Binder mutations against ribosomal protein bS16

The surface this binder covers is a mostly helical stretch, with adjoining loops, of small ribosomal subunit protein bS16 from Amoebophilus asiaticus. It mixes hydrophobic, polar and positively charged side chains.

Target sequence: MAVKIRLAKKGRKKLALYDIVVADQRAPRDGRFIEKLGNYNPNTNPSTVVLHEDKVIQWLFNGAQPTNTVKNILSSQGILLKRHLQIGVKKGAITQEEADKRFLVWKESKTQKPGKFKA

Starting minibinder, 74 residues: NIIINKIEYALEDIMFIIEEFEEAIRRYIRRKRRGGSGGSRRDEEEDLAFIEEKAERAIEIAPYNIRLILKLLA

In silico complex, binder last:
């Protein structure tokens, strides 16, 4: 059984809004879904993303496959990094303290981009 | 076996950051090719900063993890 994390279109033709949902691969793209994980509004600058991060990570661990578009959104939100770090902790390869430190470094680098150049 | 897990994760860590770097470059290329009306210098600057961030992480992590793997294999 294949489960996807994908965008479900909302809104009208010229004002695209999306829900981020978990759905069976066989379900219609904009129809039935198992769970809503958040929403995505590409019309703002920067784009607006709202996610239930813990639920997203749990579905990823359960084998749900994000579409390429959702994967890019999750990457930008640090969700894929967080999942990657949790894998390391579960394997005993890194401690939770090290995982938290790596995530904090990522988060700080994202907020310090006004200068962007580092030498 | 904790040693095997550490070797696997060190490699996965390299692959994770390389994939992130690749996607950052592909996003820049796609937006550059599609840059018609509505394109902005701000978007390009953000894409380039994103690439630099991923490159910096890859340059830091890959050599370290390669040495760690070799050490653990010994």
């Amino acid at each position: 059984m294949a489960v996807k994390i994908r965008l479900a279109k909302k809104g009208r033709k010229k004002l695209a809004l999306y829900d981020i949902v978990v759905a069976d691969q066989r379900a219609p793209r904009d129809g039935r879904f198992i769970e809503k994980l958040g929403n995505y509004n590409p019309n703002t600058n920067p784009s607006t993303v709202v996610l239930h991060e813990d639920k997203v990570i749990q579905w990823l661990f359960n084998g749900a496959q994000p579409t390429n578009t959702v994967k890019n959104i999750l990457s930008s939100q640090g969700i894929l990094l967080k999942r990657h770090l949790q894998i390391g902790v579960k394997k005993g390869a890194i401690t939770q303290e090290e995982a938290d430190k790596r995530f904090l470094v990522w988060k700080e680098s994202k907020t310090q981009k006004p200068g962007k150049f580092k030498a | 076996n904790i040693i095997i897990n550490k070797i696997e994760y060190a490699l996965e860590d390299i692959m994770f950051i390389i994939e992130e770097f690749e996607e950052a470059i592909r996003r820049y290329i796609r937006r550059k090719r599609r840059g018609g009306s509505g394109g902005s210098r701000r978007d390009e600057e953000e894409d380039l900063a994103f690439i630099e961030e991923k490159a910096e992480r890859a340059i830091e992590i890959a050599p370290y993890n390669i040495r760690l793997i070799l050490k653990l294999l010994a």

All structures here are predicted, and each verdict on binding is computed from them rather than measured. Every mutant is made from, and compared with, the template, meaning the best binder so far. Residues belong to the binder unless marked as the target's.

Is E8D a favourable change for binding the target?

Result: It is predicted to be neutral, and the template stays. In helix 1, the shorter aspartate keeps glutamate's salt bridge to target K91, so either acid seems to serve. E53 also gains a salt bridge to target K110.

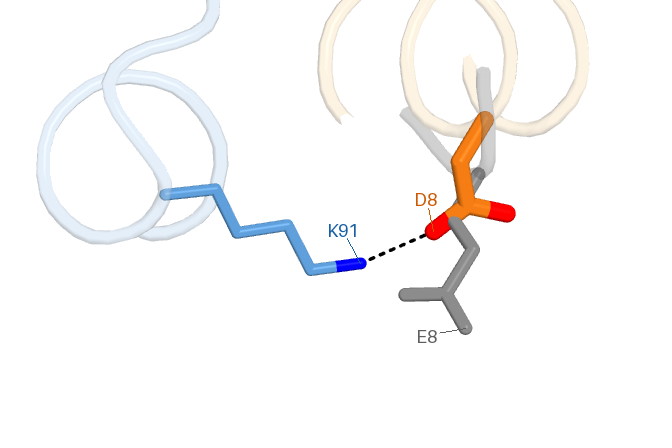
E8D beside target K91, with the old side chain gray, the new one orange and target residues blue. In every panel, a dashed line is a polar contact in that particular model; the description keeps to bonds found in a majority of the models.

If F16D were the only difference from the template, would binding remain the same?

Result: No, predicted binding falls sharply. F16, in helix 1, rests against target L80, L81 and H84, whereas the mutant cannot be placed reliably. A small, charged side chain probably suits this largely hydrophobic patch poorly.

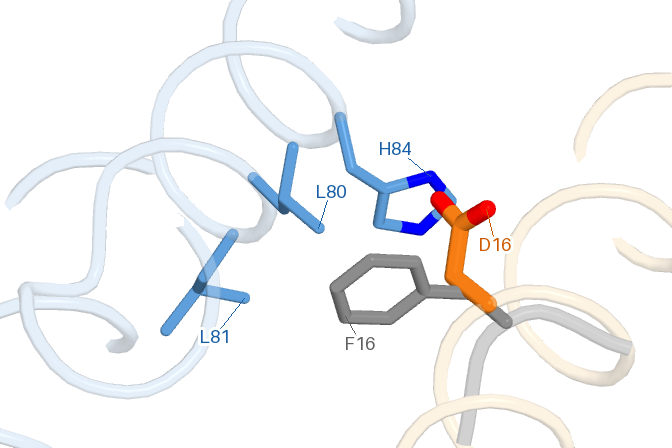
F16D laid onto the template's pose, with target L80, L81 and H84.

Is there any binding penalty from Y9E, D13V and E23F together?

Result: Yes, a large predicted penalty. In the template's helix 1, Y9 and D13 both hydrogen-bond to target H84, while E23 only grazes target N72. The mutant has no dependable bound arrangement, and no single mutation can be blamed.

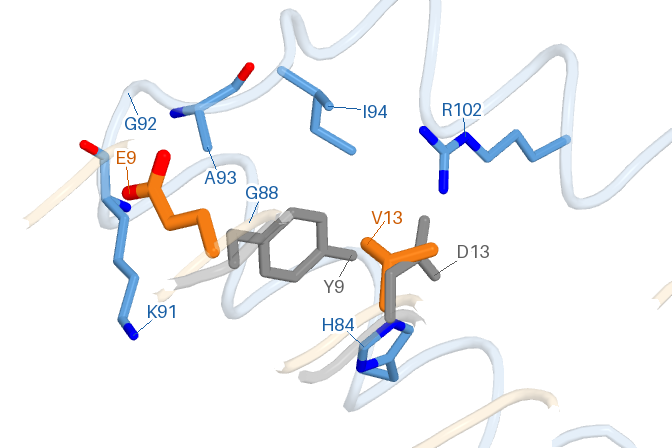
Y9E and D13V laid onto the template's pose, near target H84, G88, I94 and R102.

Which tag fits D13L: better, worse or tie?

Result: Worse, by prediction. Leucine still touches target H84 but gives up aspartate's hydrogen bond to it and the salt bridge to target R102. New contacts from F50, E52 and K54 apparently do not make up for those polar interactions.

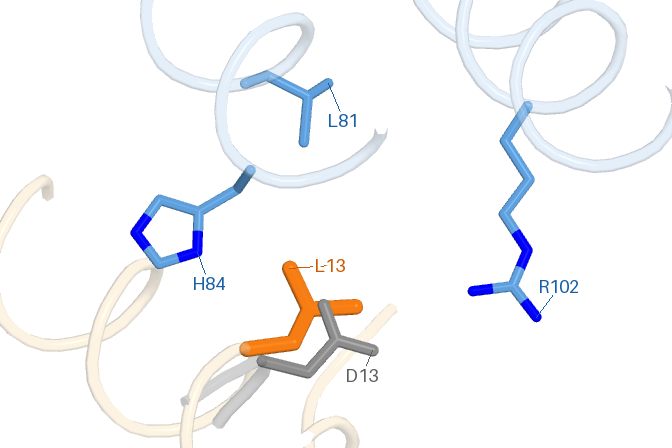
D13L with target L81, H84 and R102.

Could you say whether L11I favours binding?

Result: Yes, it is predicted to, and L11I joins the template. Neither side chain at this helix 1 position keeps a consistent contact with the target, so the contacts do not explain the gain.

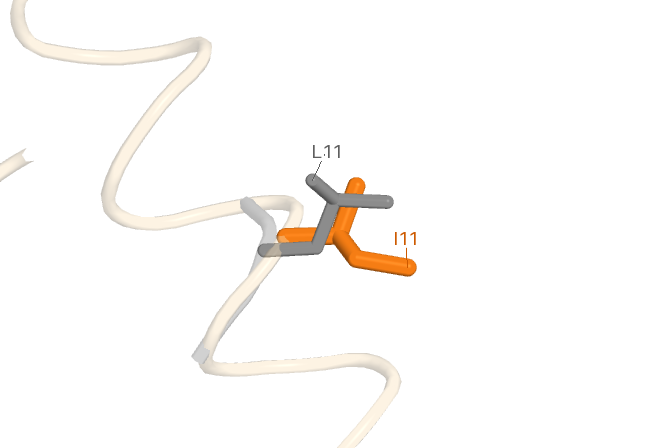
L11I, with no target residue close enough to draw.

With F16M as the only change, does binding stay the same?

Result: No, it is expected to decrease. Methionine still reaches target L80, L81 and H84, but Y9 loses contact with target I87 and E20 its hydrogen bond to target S75. A flexible chain may seat the helix less well than a flat ring.

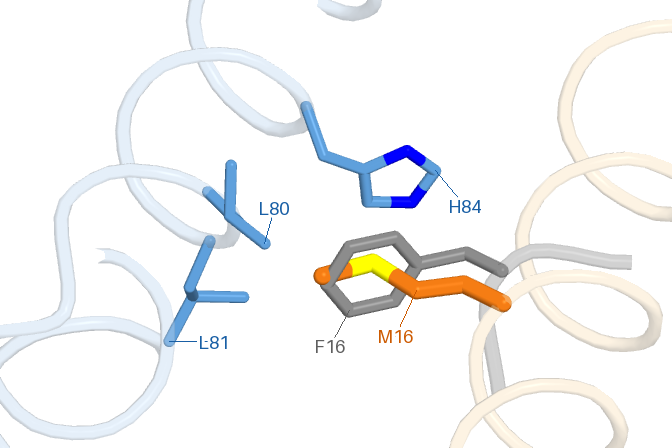
F16M with target L80, L81 and H84.

Does E56Q carry a binding penalty?

Result: None is predicted, and no bonus either, so the template keeps E56. Neither residue at this helix 2 position engages the target steadily here, which may be why removing the charge matters little.

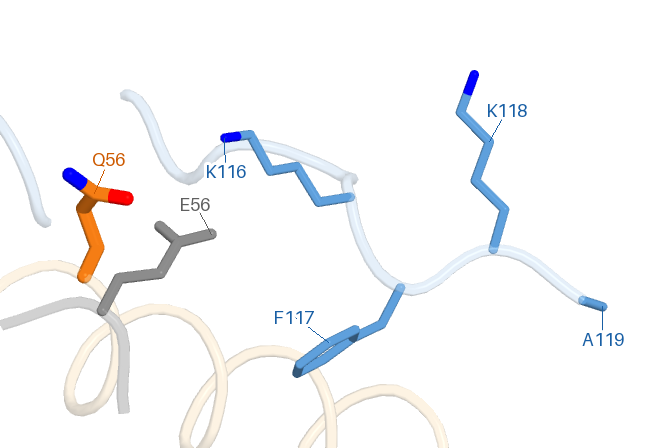
E56Q with target K116, F117, K118 and A119.

Is the Y9H mutant better, worse or tied?

Result: Far worse in the prediction. Tyrosine hydrogen-bonds to the side chain and backbone of target H84 and lies against target H84, I87, G88, A93 and I94. Histidine loses both bonds and the contacts with target I87 and I94, while I2 parts from target G92. The smaller ring probably cannot span the site.

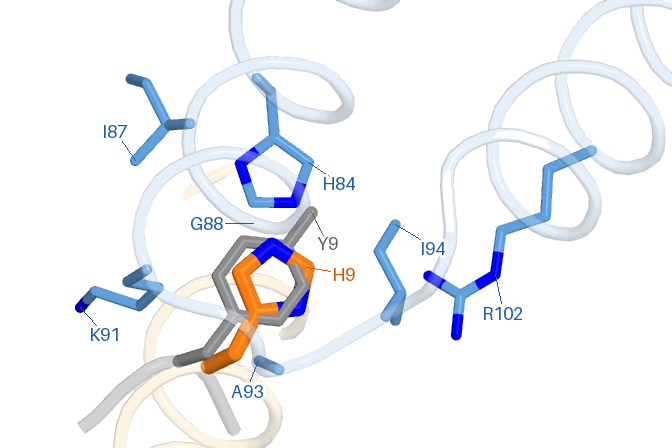
Y9H with target residues including H84, I87, G88, A93 and I94.

Would you call F16L favourable for binding?

Result: No, it is modelled as strongly unfavourable. Leucine keeps target H84 but loses target L80 and L81, and the same Y9 and E20 contacts vanish as with methionine. Hydrophobicity alone seems insufficient without phenylalanine's reach and shape.

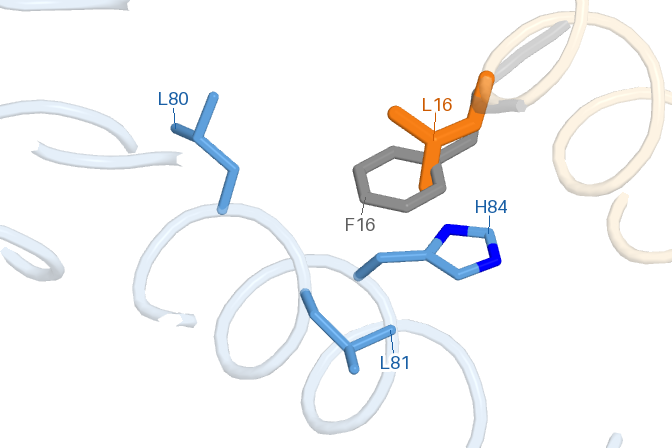
F16L with target L80, L81 and H84.

Would R27Y alone leave binding unchanged?

Result: No, predicted binding increases, and R27Y is carried forward. Arginine has no lasting partner on the target, whereas tyrosine, on helix 1, leans on target N72. In helix 2, E46 now meets target K116 and F50 meets target S75 and S76. This wider footprint plausibly outweighs some packing lost by N5, Y9 and D13.

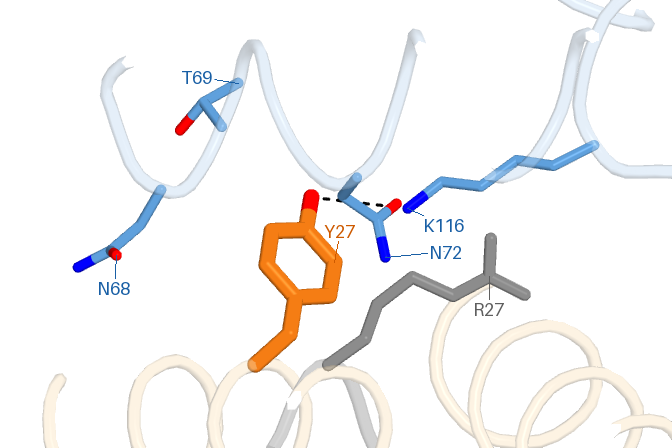
R27Y with target N68, T69, N72 and K116.

Any binding penalty from E12Y?

Result: Yes, a penalty is predicted. E12, in helix 1, forms a salt bridge with target K91, while tyrosine merely brushes target H84. The ring seems to offer little in exchange for the lost charge pair.

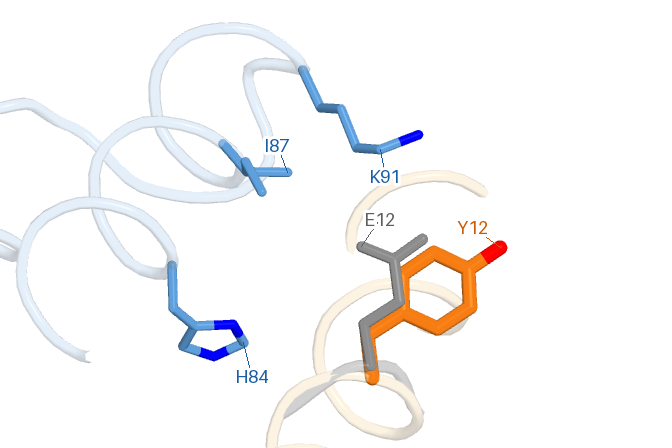
E12Y with target H84, I87 and K91.

Better, worse or tie: how does the Y9V mutant rank?

Result: It is predicted to be far worse, and no reliable pose emerges. Valine has neither tyrosine's hydroxyl nor its length, so it probably cannot bridge target H84 and the target loop at A93 and I94.

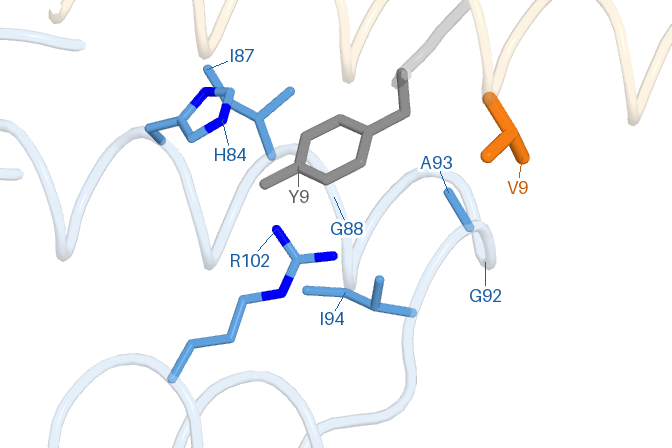
Y9V laid onto the template's pose, near target H84, G88, A93 and I94.

Is the combination of E12H, R30L and E46W favourable for binding?

Result: No, it is computed to be unfavourable. In helix 1, H12 lacks the salt bridge to target K91, and L30 only skims target N68 where arginine packs against it. In helix 2, W46 keeps the contact with target K116. R26 gains a hydrogen bond to target N68. The lost salt bridge echoes E12Y, but the three effects cannot be separated.

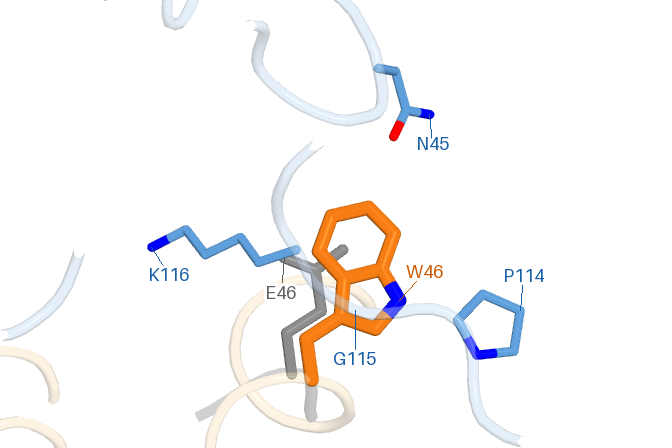
E46W with target N45, P114, G115 and K116.

If R42E is the sole change, does binding hold level?

Result: No, it is predicted to drop. R42, in helix 2, hydrogen-bonds to target N45, while glutamate finds no stable partner. F50 also loses target S75, and a new salt bridge from E23 to target K71 apparently fails to compensate.

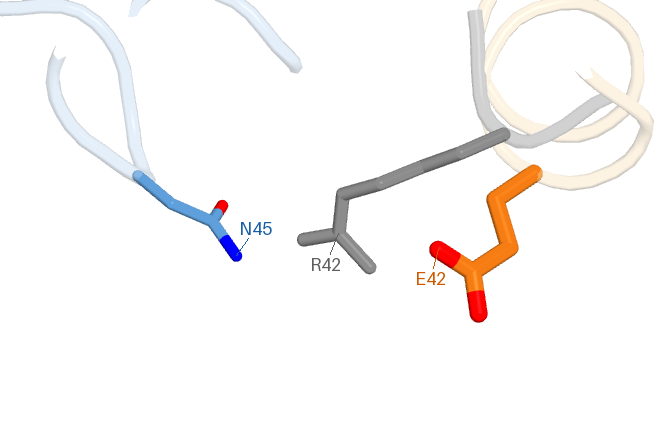
R42E with target N45.

Does E20H cost any binding?

Result: Yes, the predicted cost is large. E20, in helix 1, hydrogen-bonds to target S75, and the mutant cannot be positioned with confidence. Glutamate's reach and ability to accept that bond may help hold the helix in place.

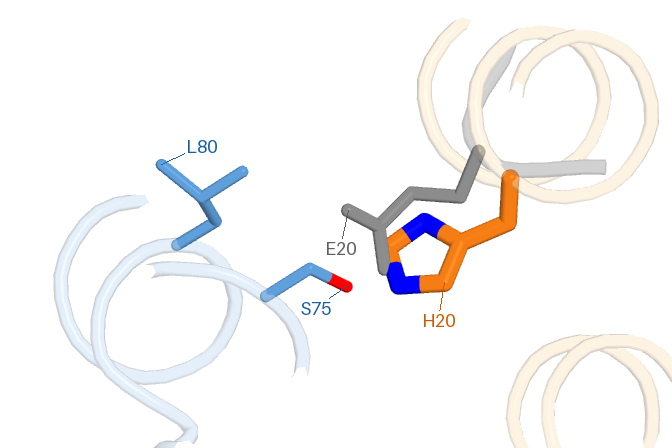
E20H laid onto the template's pose, with target S75 and L80.

How would you tag E23N: better, worse or tie?

Result: Better, by prediction, and E23N enters the template. Asparagine keeps glutamate's packing against target K71 and adds side-chain and backbone hydrogen bonds to target N68, while Y27 gains target T69. The shorter, neutral amide seems to fit this polar patch.

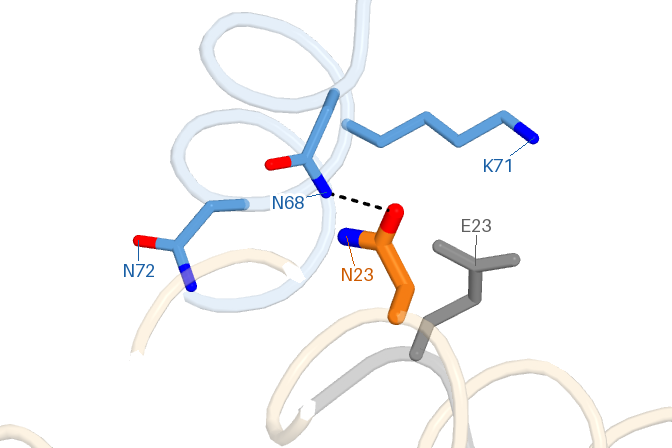
E23N with target N68, K71 and N72.

Are I17F, R26D and R57E together favourable for binding?

Result: Yes, they are predicted to be, and all are kept. In helix 1, F17 comes into faint contact with target L81 and R102, and D26 hydrogen-bonds to target N68, which arginine only grazes. In helix 2, previously unengaged position 57 hydrogen-bonds to target W106, and E53 gains packing against target K110. N23 loses its bonds to target N68. Swapping arginines for acids may suit this basic surface, but no mutation earns individual credit.

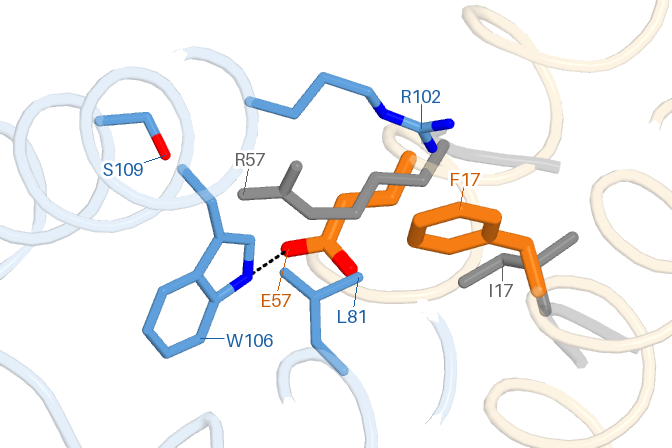
R57E and I17F with target L81, R102, W106 and S109.

The best design overall carries L11I, I17F, E23N, R26D, R27Y and R57E. It is predicted to bind far better than the start, with a confidently modelled interface.

Final sequence: NIIINKIEYAIEDIMFFIEEFENAIDYYIRRKRRGGSGGSRRDEEEDLAFIEEKAEEAIEIAPYNIRLILKLLA

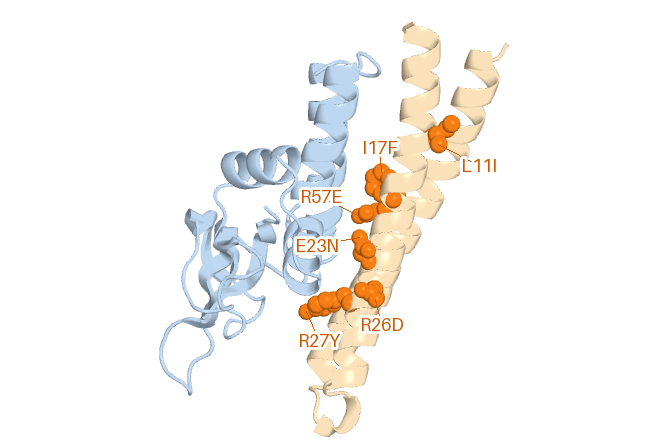
The final complex, with the target pale blue, the binder pale orange and side chains that differ from the start as orange spheres.

The predictions favour a binder anchored by helix 1: tyrosine at 9 against target H84 and the nearby loop, phenylalanine at 16 on target L80 and L81, and glutamate at 20 for target S75. They also favour acids at 8 and 12 facing target K91, and aspartate at 13 facing target H84 and R102. Asparagine at 23 and tyrosine at 27 extend the interface over the target's N68 to N72 stretch, and arginine is preferred to glutamate at 42. Acids at 26 and 57 and phenylalanine at 17 are supported only as a group. The changes to avoid are smaller side chains at 9 or 16, histidine at 20, and loss of the charge at 12 or 13.